The starting design was an antibody Fv modelled against the PqqA binding protein of Halomonadaceae. Its light chain lay mainly along the target's strands, while its heavy chain reached toward the neighbouring helices and loops. All the structures and binding effects described here were computed rather than measured, so however reasonable they seem, they remain predictions.

Target sequence: MSQQLTQTQKLAQIQKNPVAQQDIYQLRRGWRLQWEAIQGCHVILYPEGMVKLSPTAGAILEQLDGHQTIADIIAILQQRYPDADSLADDVLQFINEARDNGWLAVKEVHCGQ

Starting design: VH: QVQLQESGPGLVKPSETLSLTCTVSGFSVSRHSWHWVRQAPGKGLEWLGVIFADGETVYNTPFTSRLTISVDTSKNQFSLKLSSVTAADTAVYYCAREGLLMNLHWGQGTLVTVSS VL: EIVLTQSPDFQSVTPKEKVTITCRASQSIITDLHWYQQKPDQSPKLLIKHVFFLESGIPSRFSGSGSGTDFTLTINSLEAEDAATYYCQQDVLYPWTFGQGTKLEIK

Structure prediction before any mutation:
């Protein structure tokens, strides 16, 4: 069953603040990251289909384990790719887009402020 | 904000080489995949090829012998050369950046006319 | 190569109507299909990525459906500014391919 964004979900997207670097995210339940060897890329699998990912998006999602903050993910990827300018911006942009598309869940135990 | 600006001659003689440059601002040209797409007047979109961040290329089958896509990191530009052009190569040429979800972010386009 | 065939090639439409445009792939592309809108003398604009996911800033009257080989772009309650040519595009295999386009005009 495909999901379409409701009018309420679209209004929430318009009004959402940017993701905060202390936030912790993971893929929604029932969605998973998988390496597709034949295509040579990562994909997100979900019940209605899949999303093919760029290498950068795949690397980001590999780190989205429900335990690391966005800041932690940026630090790990900057260490792995030290010549990568704007890597922090790429991570933030991707996570904002993935959240707005409804692919992510916020880890429920990280509500401590 | 990503800005893509195509530049080059608008008129090319048959049998010569069409040469276009895309100037990139907001992103490093060496860190992304870059595409060329064209559209003949009144016709649909035709994907020409891609250059990956590692410098490898893939070209659409009809263009494999005539097309070269390359990168100039010192100028933050990527380019297209299409040799042995004919009137059939008259089109608006678009450069594009590959997005994180495999979508395209398009430049403004530039018309190239191949005429005697 | 994967051929994308759109239907119809052209449609004259009345504002407020529901409009559907179809795209058929020559082999399964699962859900790796995007929809673009192009107005005269403009570059294409992304509407929908991966069949279902609206690009930021695109009105909610646009939606997509389908999987495998058969896909549909729907415009609920057409607006005058929606007169444009619409293209589907696949990224499963190189070469990337586009449908031939569907032109919508206002009656």

Residues are numbered sequentially along each chain, without an antibody numbering scheme. Those marked heavy or light belong to the binder, and all others to the target.

In CDR-H3, heavy Leu100 formed a backbone hydrogen bond with Ser54 and rested on Thr56 and Phe94, heavy Leu101 met Glu97 and Trp103, and heavy Met102 lay along Lys52 to Ser54. Heavy Arg31 made a salt bridge with Asp90. Light Thr31 hydrogen-bonded to the backbone of Met50, and light Phe53 sat in a largely aromatic patch.

The first variant carried light V92N, at a CDR-L3 valine that only grazed Gln39 and Lys52. It ranked about level with the starting design, which remained the incumbent. The asparagine was just as loosely engaged, suggesting that this side chain mattered little here. Heavy Arg31 picked up a hydrogen bond to Ser86, with no evident benefit.

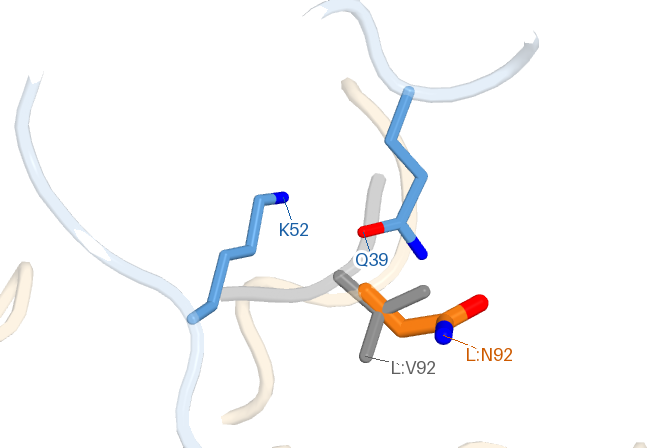
Light V92N beside Gln39 and Lys52, with the old side chain in gray, the new one in orange and target residues in blue. Only one of the repeated predictions is pictured each time, with dashes for its possible hydrogen bonds; only those that persist from model to model count as bonds in the text.

Light D32I + H50Q + D91W altered all three light-chain CDRs. Light Asp32 had skimmed Met50, Val51 and Lys52, light His50 had leaned on Val51 and Lys52, and light Asp91 had hydrogen-bonded to Lys52 through its backbone. The predicted loss was large, and the variant was dropped. It could not be placed reliably on the target. Crowding around Lys52 by the bulky tryptophan was one possibility, but no single mutation could be blamed.

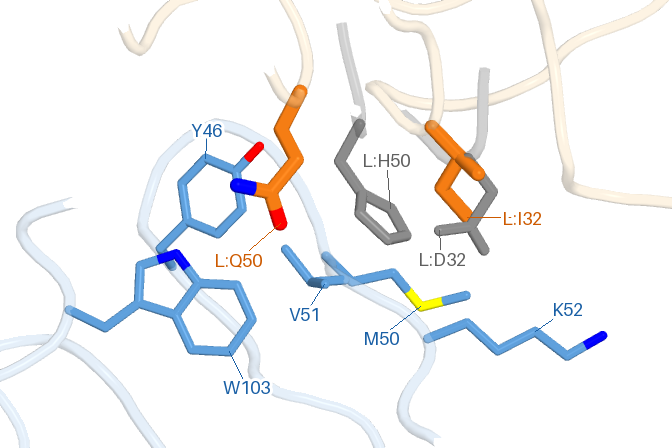
Light H50Q and D32I near Tyr46, Met50, Val51, Lys52 and Trp103.

Heavy L100F + heavy L101M + light V92N replaced the leucine on Thr56 and Phe94, the leucine on Glu97 and Trp103, and the peripheral valine. The modelled interaction became much stronger, and this variant became the incumbent. Heavy Phe100 kept the backbone pairing with Ser54 and extended its reach to Ala57 and Gln93. Heavy Met101 settled against Val51 and Trp103, and the backbone of light Asn92 bonded to Gln39. Further hydrogen bonds appeared, including one from heavy His32 to Asp90. Since light V92N alone had been neutral, the heavy-chain pair probably supplied the gain, with a broad ring covering the helices and a flexible methionine fitting beside it.

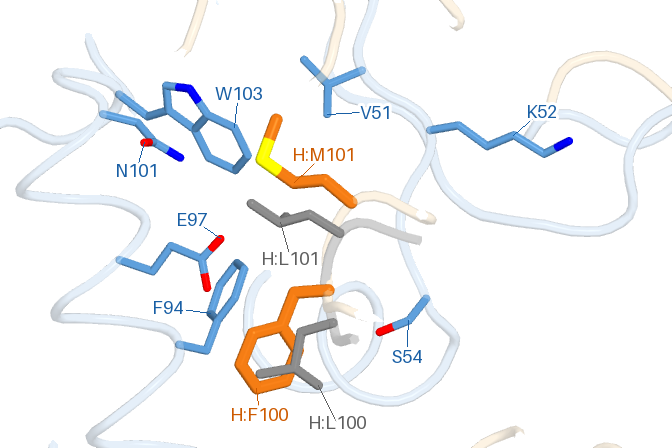
Heavy L100F and L101M among Val51, Ser54, Phe94, Glu97 and Trp103.

Heavy F100I exchanged that ring, which touched Thr56, Ala57, Gln93 and Phe94, for a branched aliphatic group. The variant ranked far worse and was discarded. No dependable pose emerged to show why. Isoleucine is smaller and branches next to the backbone, so it may have both uncovered the helical surface and disturbed the pairing with Ser54.

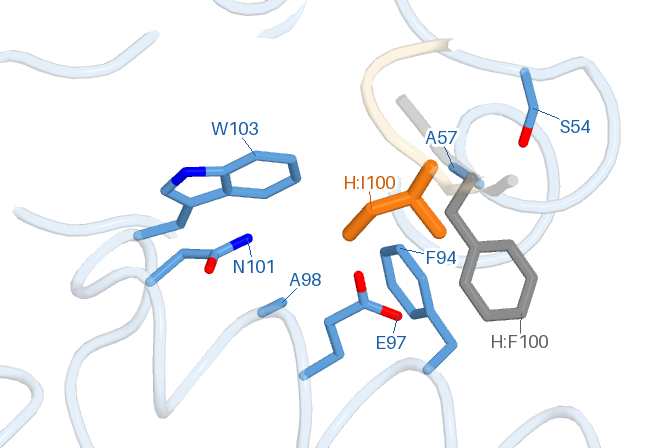
Heavy F100I with Ser54, Ala57, Phe94 and Glu97.

With heavy H32N, the histidine bonded to Asp90 became a smaller amide. Predicted affinity was essentially unchanged, and the histidine stayed. The asparagine found no lasting partner. Elsewhere, light Lys49 lost its salt bridge to Glu97, while heavy Phe100 gained contact with that residue. The bond from heavy His32 therefore appeared dispensable, or at least easy to compensate for.

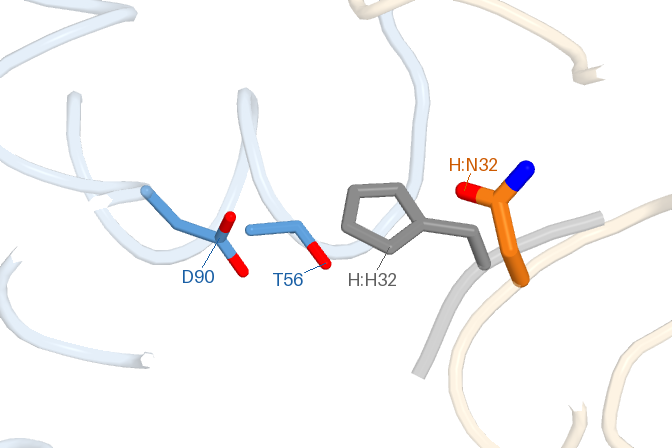
Heavy H32N near Thr56 and Asp90.

Light F53D + S56N changed a phenylalanine nestled among Trp31, Tyr46, Val51, Asn101 and Trp103, together with a serine that scarcely reached Asp100. Predicted affinity decreased sharply, so neither mutation was kept. The bound arrangement was too uncertain to interpret. The aspartate was the likelier cause, because a carboxylate pays heavily for shedding water against a mostly nonpolar surface, though it was not tested alone.

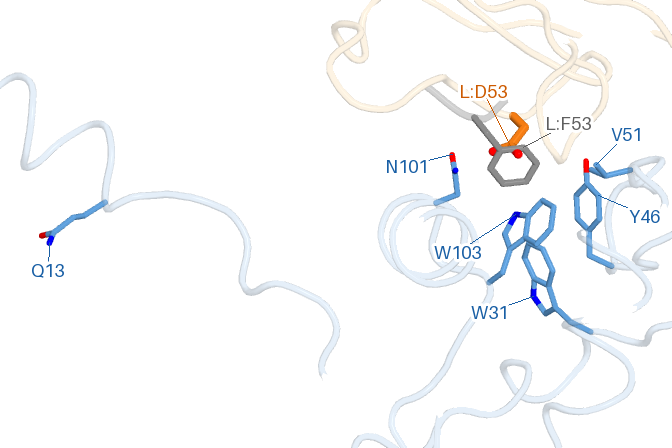
Light F53D amid Trp31, Tyr46, Val51, Asn101 and Trp103.

In light D91I, the mutated aspartate had engaged Lys52 only through a backbone hydrogen bond. The result was a predicted gain, and the variant took over as incumbent. Isoleucine preserved that bond and added side-chain packing against Lys52, as did the nearby light Asp32. Heavy Phe100 reached Glu97 and heavy Met102 reached Cys41, although the heavy His32 bond and the light Lys49 salt bridge disappeared. Lysine has a long hydrocarbon stem beneath its charge, and covering that stem plausibly served better than keeping an acid nearby.

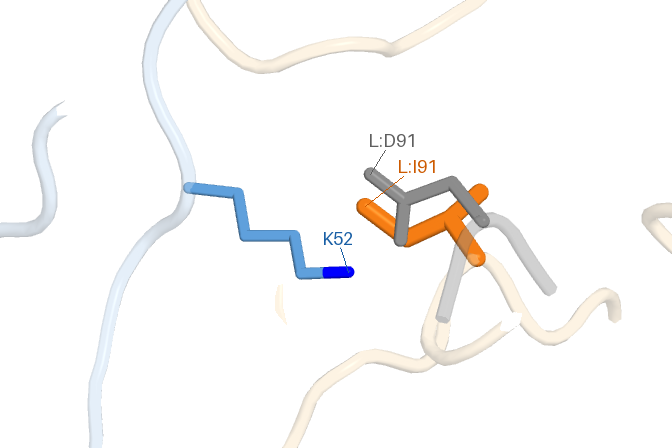
Light D91I beside Lys52.

Light T31V + D32P + N92L replaced the threonine bonded to the Met50 backbone, the aspartate now salt-bridged to Lys52, and the asparagine whose backbone also bonded to that lysine. This combination ranked far worse than the incumbent. Light Val31 lay against Gly49 and Met50, light Pro32 met Met50 and Lys52, and light Leu92 retained the backbone bond. The new nonpolar contacts apparently could not repay the missing hydrogen bond and salt bridge, and proline may also have strained the loop.

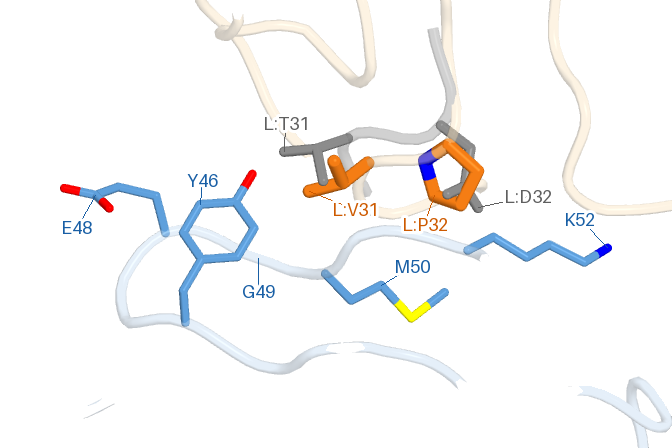
Light T31V and D32P alongside Tyr46, Glu48, Gly49, Met50 and Lys52.

Heavy G99S + heavy F100L + light I91S involved a glycine at the fringe of Ser54, the ring spanning the helices, and the isoleucine on Lys52. A large predicted loss followed, leaving the incumbent in place. Without a trustworthy model of the complex, the cause remained open. Two hydrophobic contacts had been trimmed at once, and replacing glycine could have restricted the shape of CDR-H3.

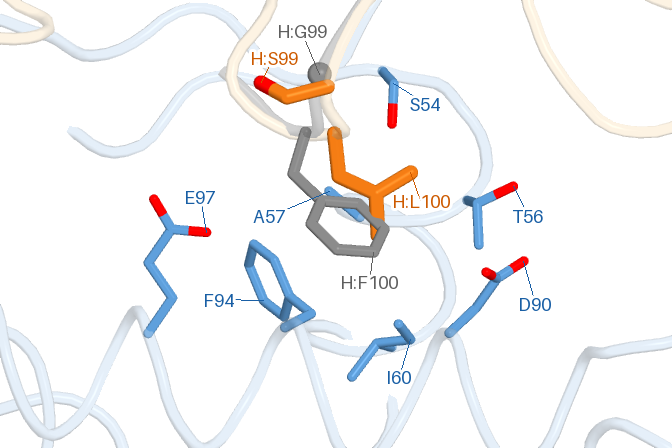
Heavy F100L and G99S near Ser54, Thr56, Ala57, Asp90, Phe94 and Glu97.

Light F53R put a long, positively charged side chain in place of the ring that touched Trp31, Tyr46, Val51, Asn101 and Trp103. The modelled interaction got much weaker, and phenylalanine was retained. Arginine still met Tyr46 and formed a hydrogen bond to the Asn101 backbone, but it abandoned Val51 and both tryptophans. Light Phe52 also slipped off Tyr46. Together with the earlier aspartate variant, this suggested that the patch preferred a nonpolar ring to a charge of either sign.

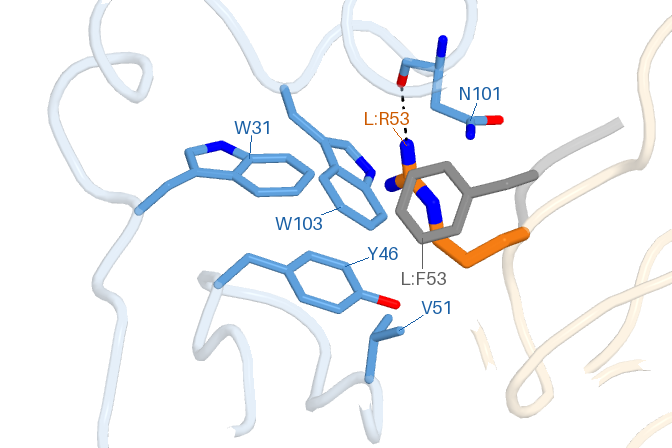
Light F53R with Trp31, Tyr46, Val51, Asn101 and Trp103.

Light D32F + F52R mutated the aspartate paired with Lys52 and the phenylalanine resting on Tyr46 and Glu48. Predicted affinity increased, and both mutations passed into the new incumbent. Light Phe32 gave up the salt bridge but spread over Met50, Val51 and Lys52. Light Arg52 kept both of its predecessor's contacts and added a hydrogen bond to Tyr46. Across the interface, heavy Arg31 bonded to Ser86 and heavy His32 to Asp90. The ring probably suited the exposed strand, and the arginine may have benefited from acidic Glu48, but their shares could not be separated.

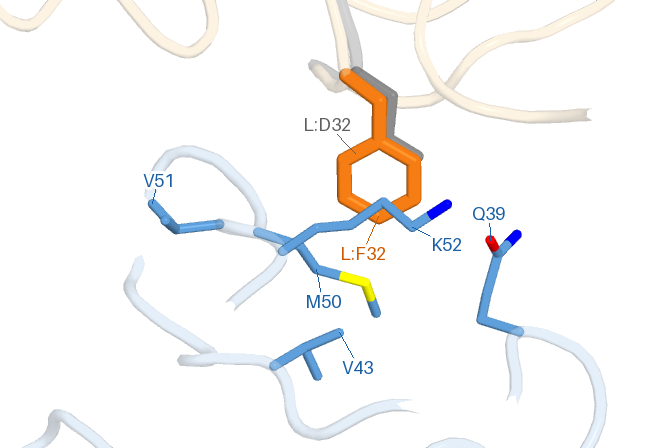
Light D32F beside Gln39, Val43, Met50, Val51 and Lys52.

Heavy F100L + heavy M102S + light I91L changed the ring on the helices, the methionine lying across Cys41, Lys52, Leu53 and Ser54, and the isoleucine on Lys52. It ranked far worse and was set aside. Light Leu91 reproduced the isoleucine's contacts, whereas heavy Leu100 no longer reached Asp90, Gln93 or Glu97, and heavy Ser102 touched only Lys52. Reduced packing by CDR-H3 was the most natural explanation.

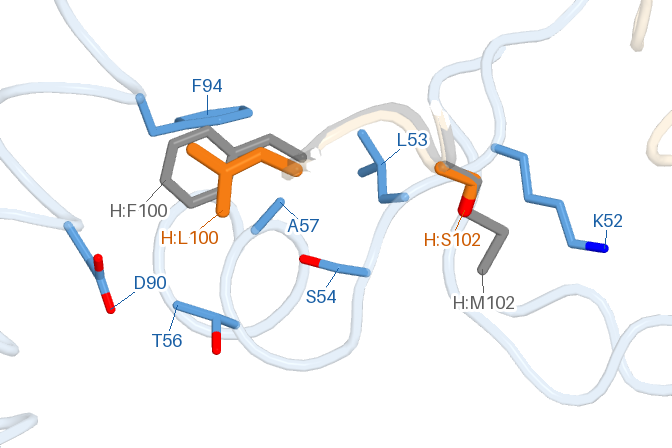
Heavy F100L and M102S with Lys52, Leu53, Ser54, Thr56, Asp90 and Phe94.

Heavy F100L was then made alone, at the phenylalanine contacting Thr56, Ala57, Asp90, Gln93, Phe94 and Glu97. The modelled interaction weakened, and the incumbent stood. Leucine held on to Ser54 through its backbone and still covered Thr56, Ala57 and Phe94, but fell short of the other three. This supported a role for the ring's breadth. It also implied that the accompanying mutations had contributed to the larger losses in the two combinations containing heavy F100L.

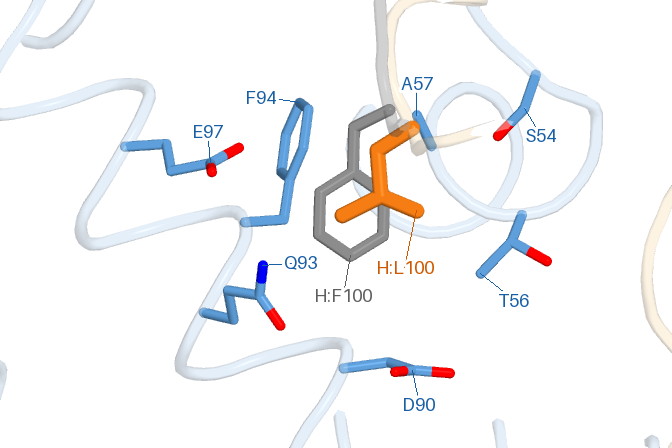
Heavy F100L among Ser54, Thr56, Ala57, Asp90, Gln93, Phe94 and Glu97.

Light T31L replaced a threonine that sat against Gly49 and hydrogen-bonded to the Met50 backbone. Predicted affinity decreased, so the threonine was kept. Leucine maintained the Gly49 contact but had no hydroxyl to offer, and light Phe32 lost touch with Val51. As the earlier valine variant had hinted, this strand seemed to need a small polar partner for its backbone.

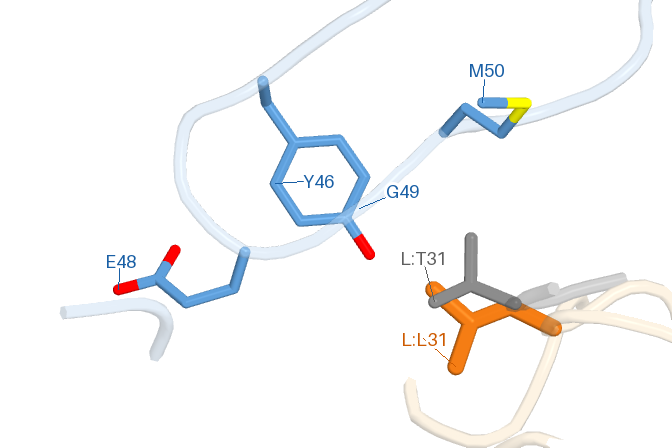
Light T31L near Tyr46, Glu48, Gly49 and Met50.

Heavy S30N + heavy F100Y + light K49N added a hydroxyl to the ring on the helices and changed two marginal residues, a serine near Asp83 and a lysine near Asn101. There was no clear predicted gain or loss, and the incumbent was unchanged. Heavy Tyr100 kept most of the ring's contacts and hydrogen-bonded to Asp90, light Asn49 bonded to Asn101, and heavy Asn30 had no stable partner. Tyrosine thus appeared tolerated in this company, with the new bonds perhaps only replacing those to water.

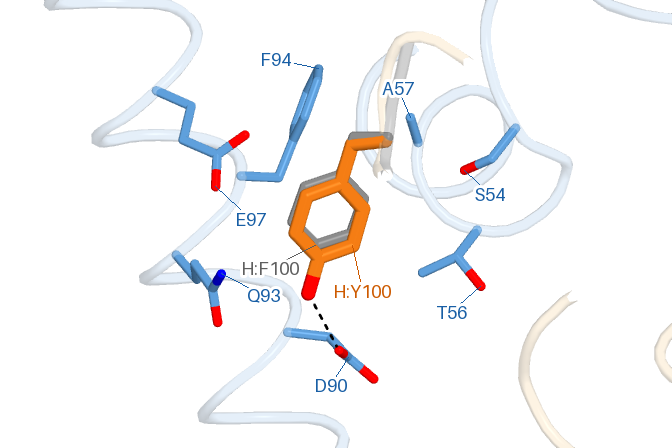
Heavy F100Y with Ser54, Thr56, Ala57, Asp90, Gln93, Phe94 and Glu97.

Heavy R31H altered an arginine that formed salt bridges with Asp83 and Asp90, hydrogen-bonded to Ser86 and the Asp83 backbone, and leaned on Leu87. The predicted loss was large, and the mutation was rejected. Histidine merely brushed Tyr81 and Asp83, and the binder shifted, parting light Phe53 from Trp31. Being shorter and mostly uncharged, histidine presumably could not span the two acids and steady this end of the interface.

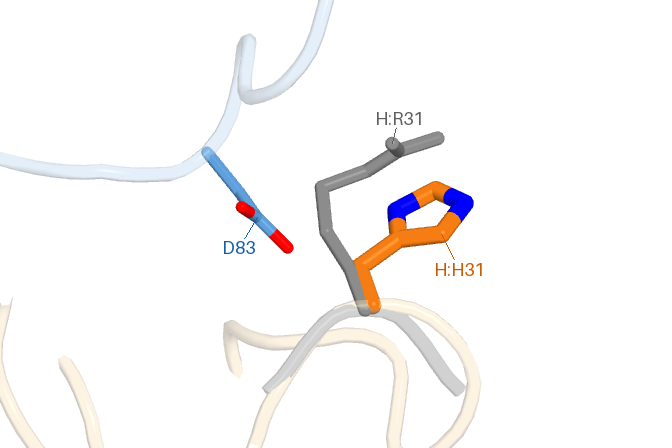
Heavy R31H near Asp83, with the previous binder superimposed on the new pose.

Heavy S30H enlarged the adjacent serine, which had only a glancing contact with Asp83. The ranking hardly moved, and the serine remained. Histidine made equally little contact, suggesting that this position lay at the rim of the site. The bond from heavy His32 to Asp90 vanished, again without apparent cost.

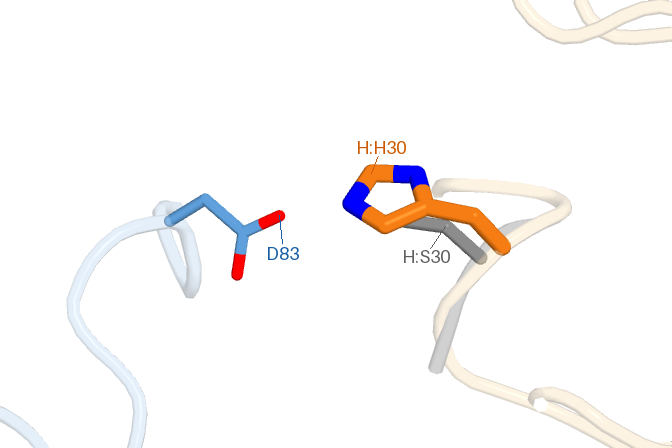
Heavy S30H beside Asp83.

The best design overall carried heavy L100F + L101M and light D32F + F52R + D91I + V92N. It ranked far better than the start, and its interface was predicted with confidence.

Final design: VH: QVQLQESGPGLVKPSETLSLTCTVSGFSVSRHSWHWVRQAPGKGLEWLGVIFADGETVYNTPFTSRLTISVDTSKNQFSLKLSSVTAADTAVYYCAREGFMMNLHWGQGTLVTVSS VL: EIVLTQSPDFQSVTPKEKVTITCRASQSIITFLHWYQQKPDQSPKLLIKHVRFLESGIPSRFSGSGSGTDFTLTINSLEAEDAATYYCQQINLYPWTFGQGTKLEIK

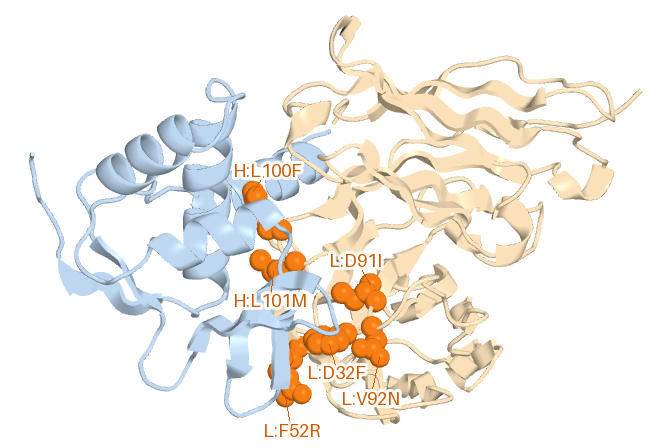
The final complex, with the target in pale blue, the binder in pale orange and side chains that differ from the start as orange spheres.

For this target, the predictions favored two aromatic anchors: phenylalanine, or possibly tyrosine, at heavy 100 across the helices, and phenylalanine at light 53 against Trp31, Tyr46 and Trp103. They also favored two polar anchors, arginine at heavy 31 between Asp83 and Asp90, and threonine at light 31 on the Met50 backbone. Around Lys52 they preferred nonpolar packing, most clearly from isoleucine at light 91. Phenylalanine at light 32, methionines at heavy 101 and 102, and arginine at light 52 were supported only by combined mutations.

Heavy 30, heavy 32 and light 92 accepted the single substitutions tried. The changes to avoid, by these predictions, were a charge at light 53, a smaller aliphatic residue at heavy 100, a shorter and mostly neutral one at heavy 31, and loss of the hydroxyl at light 31.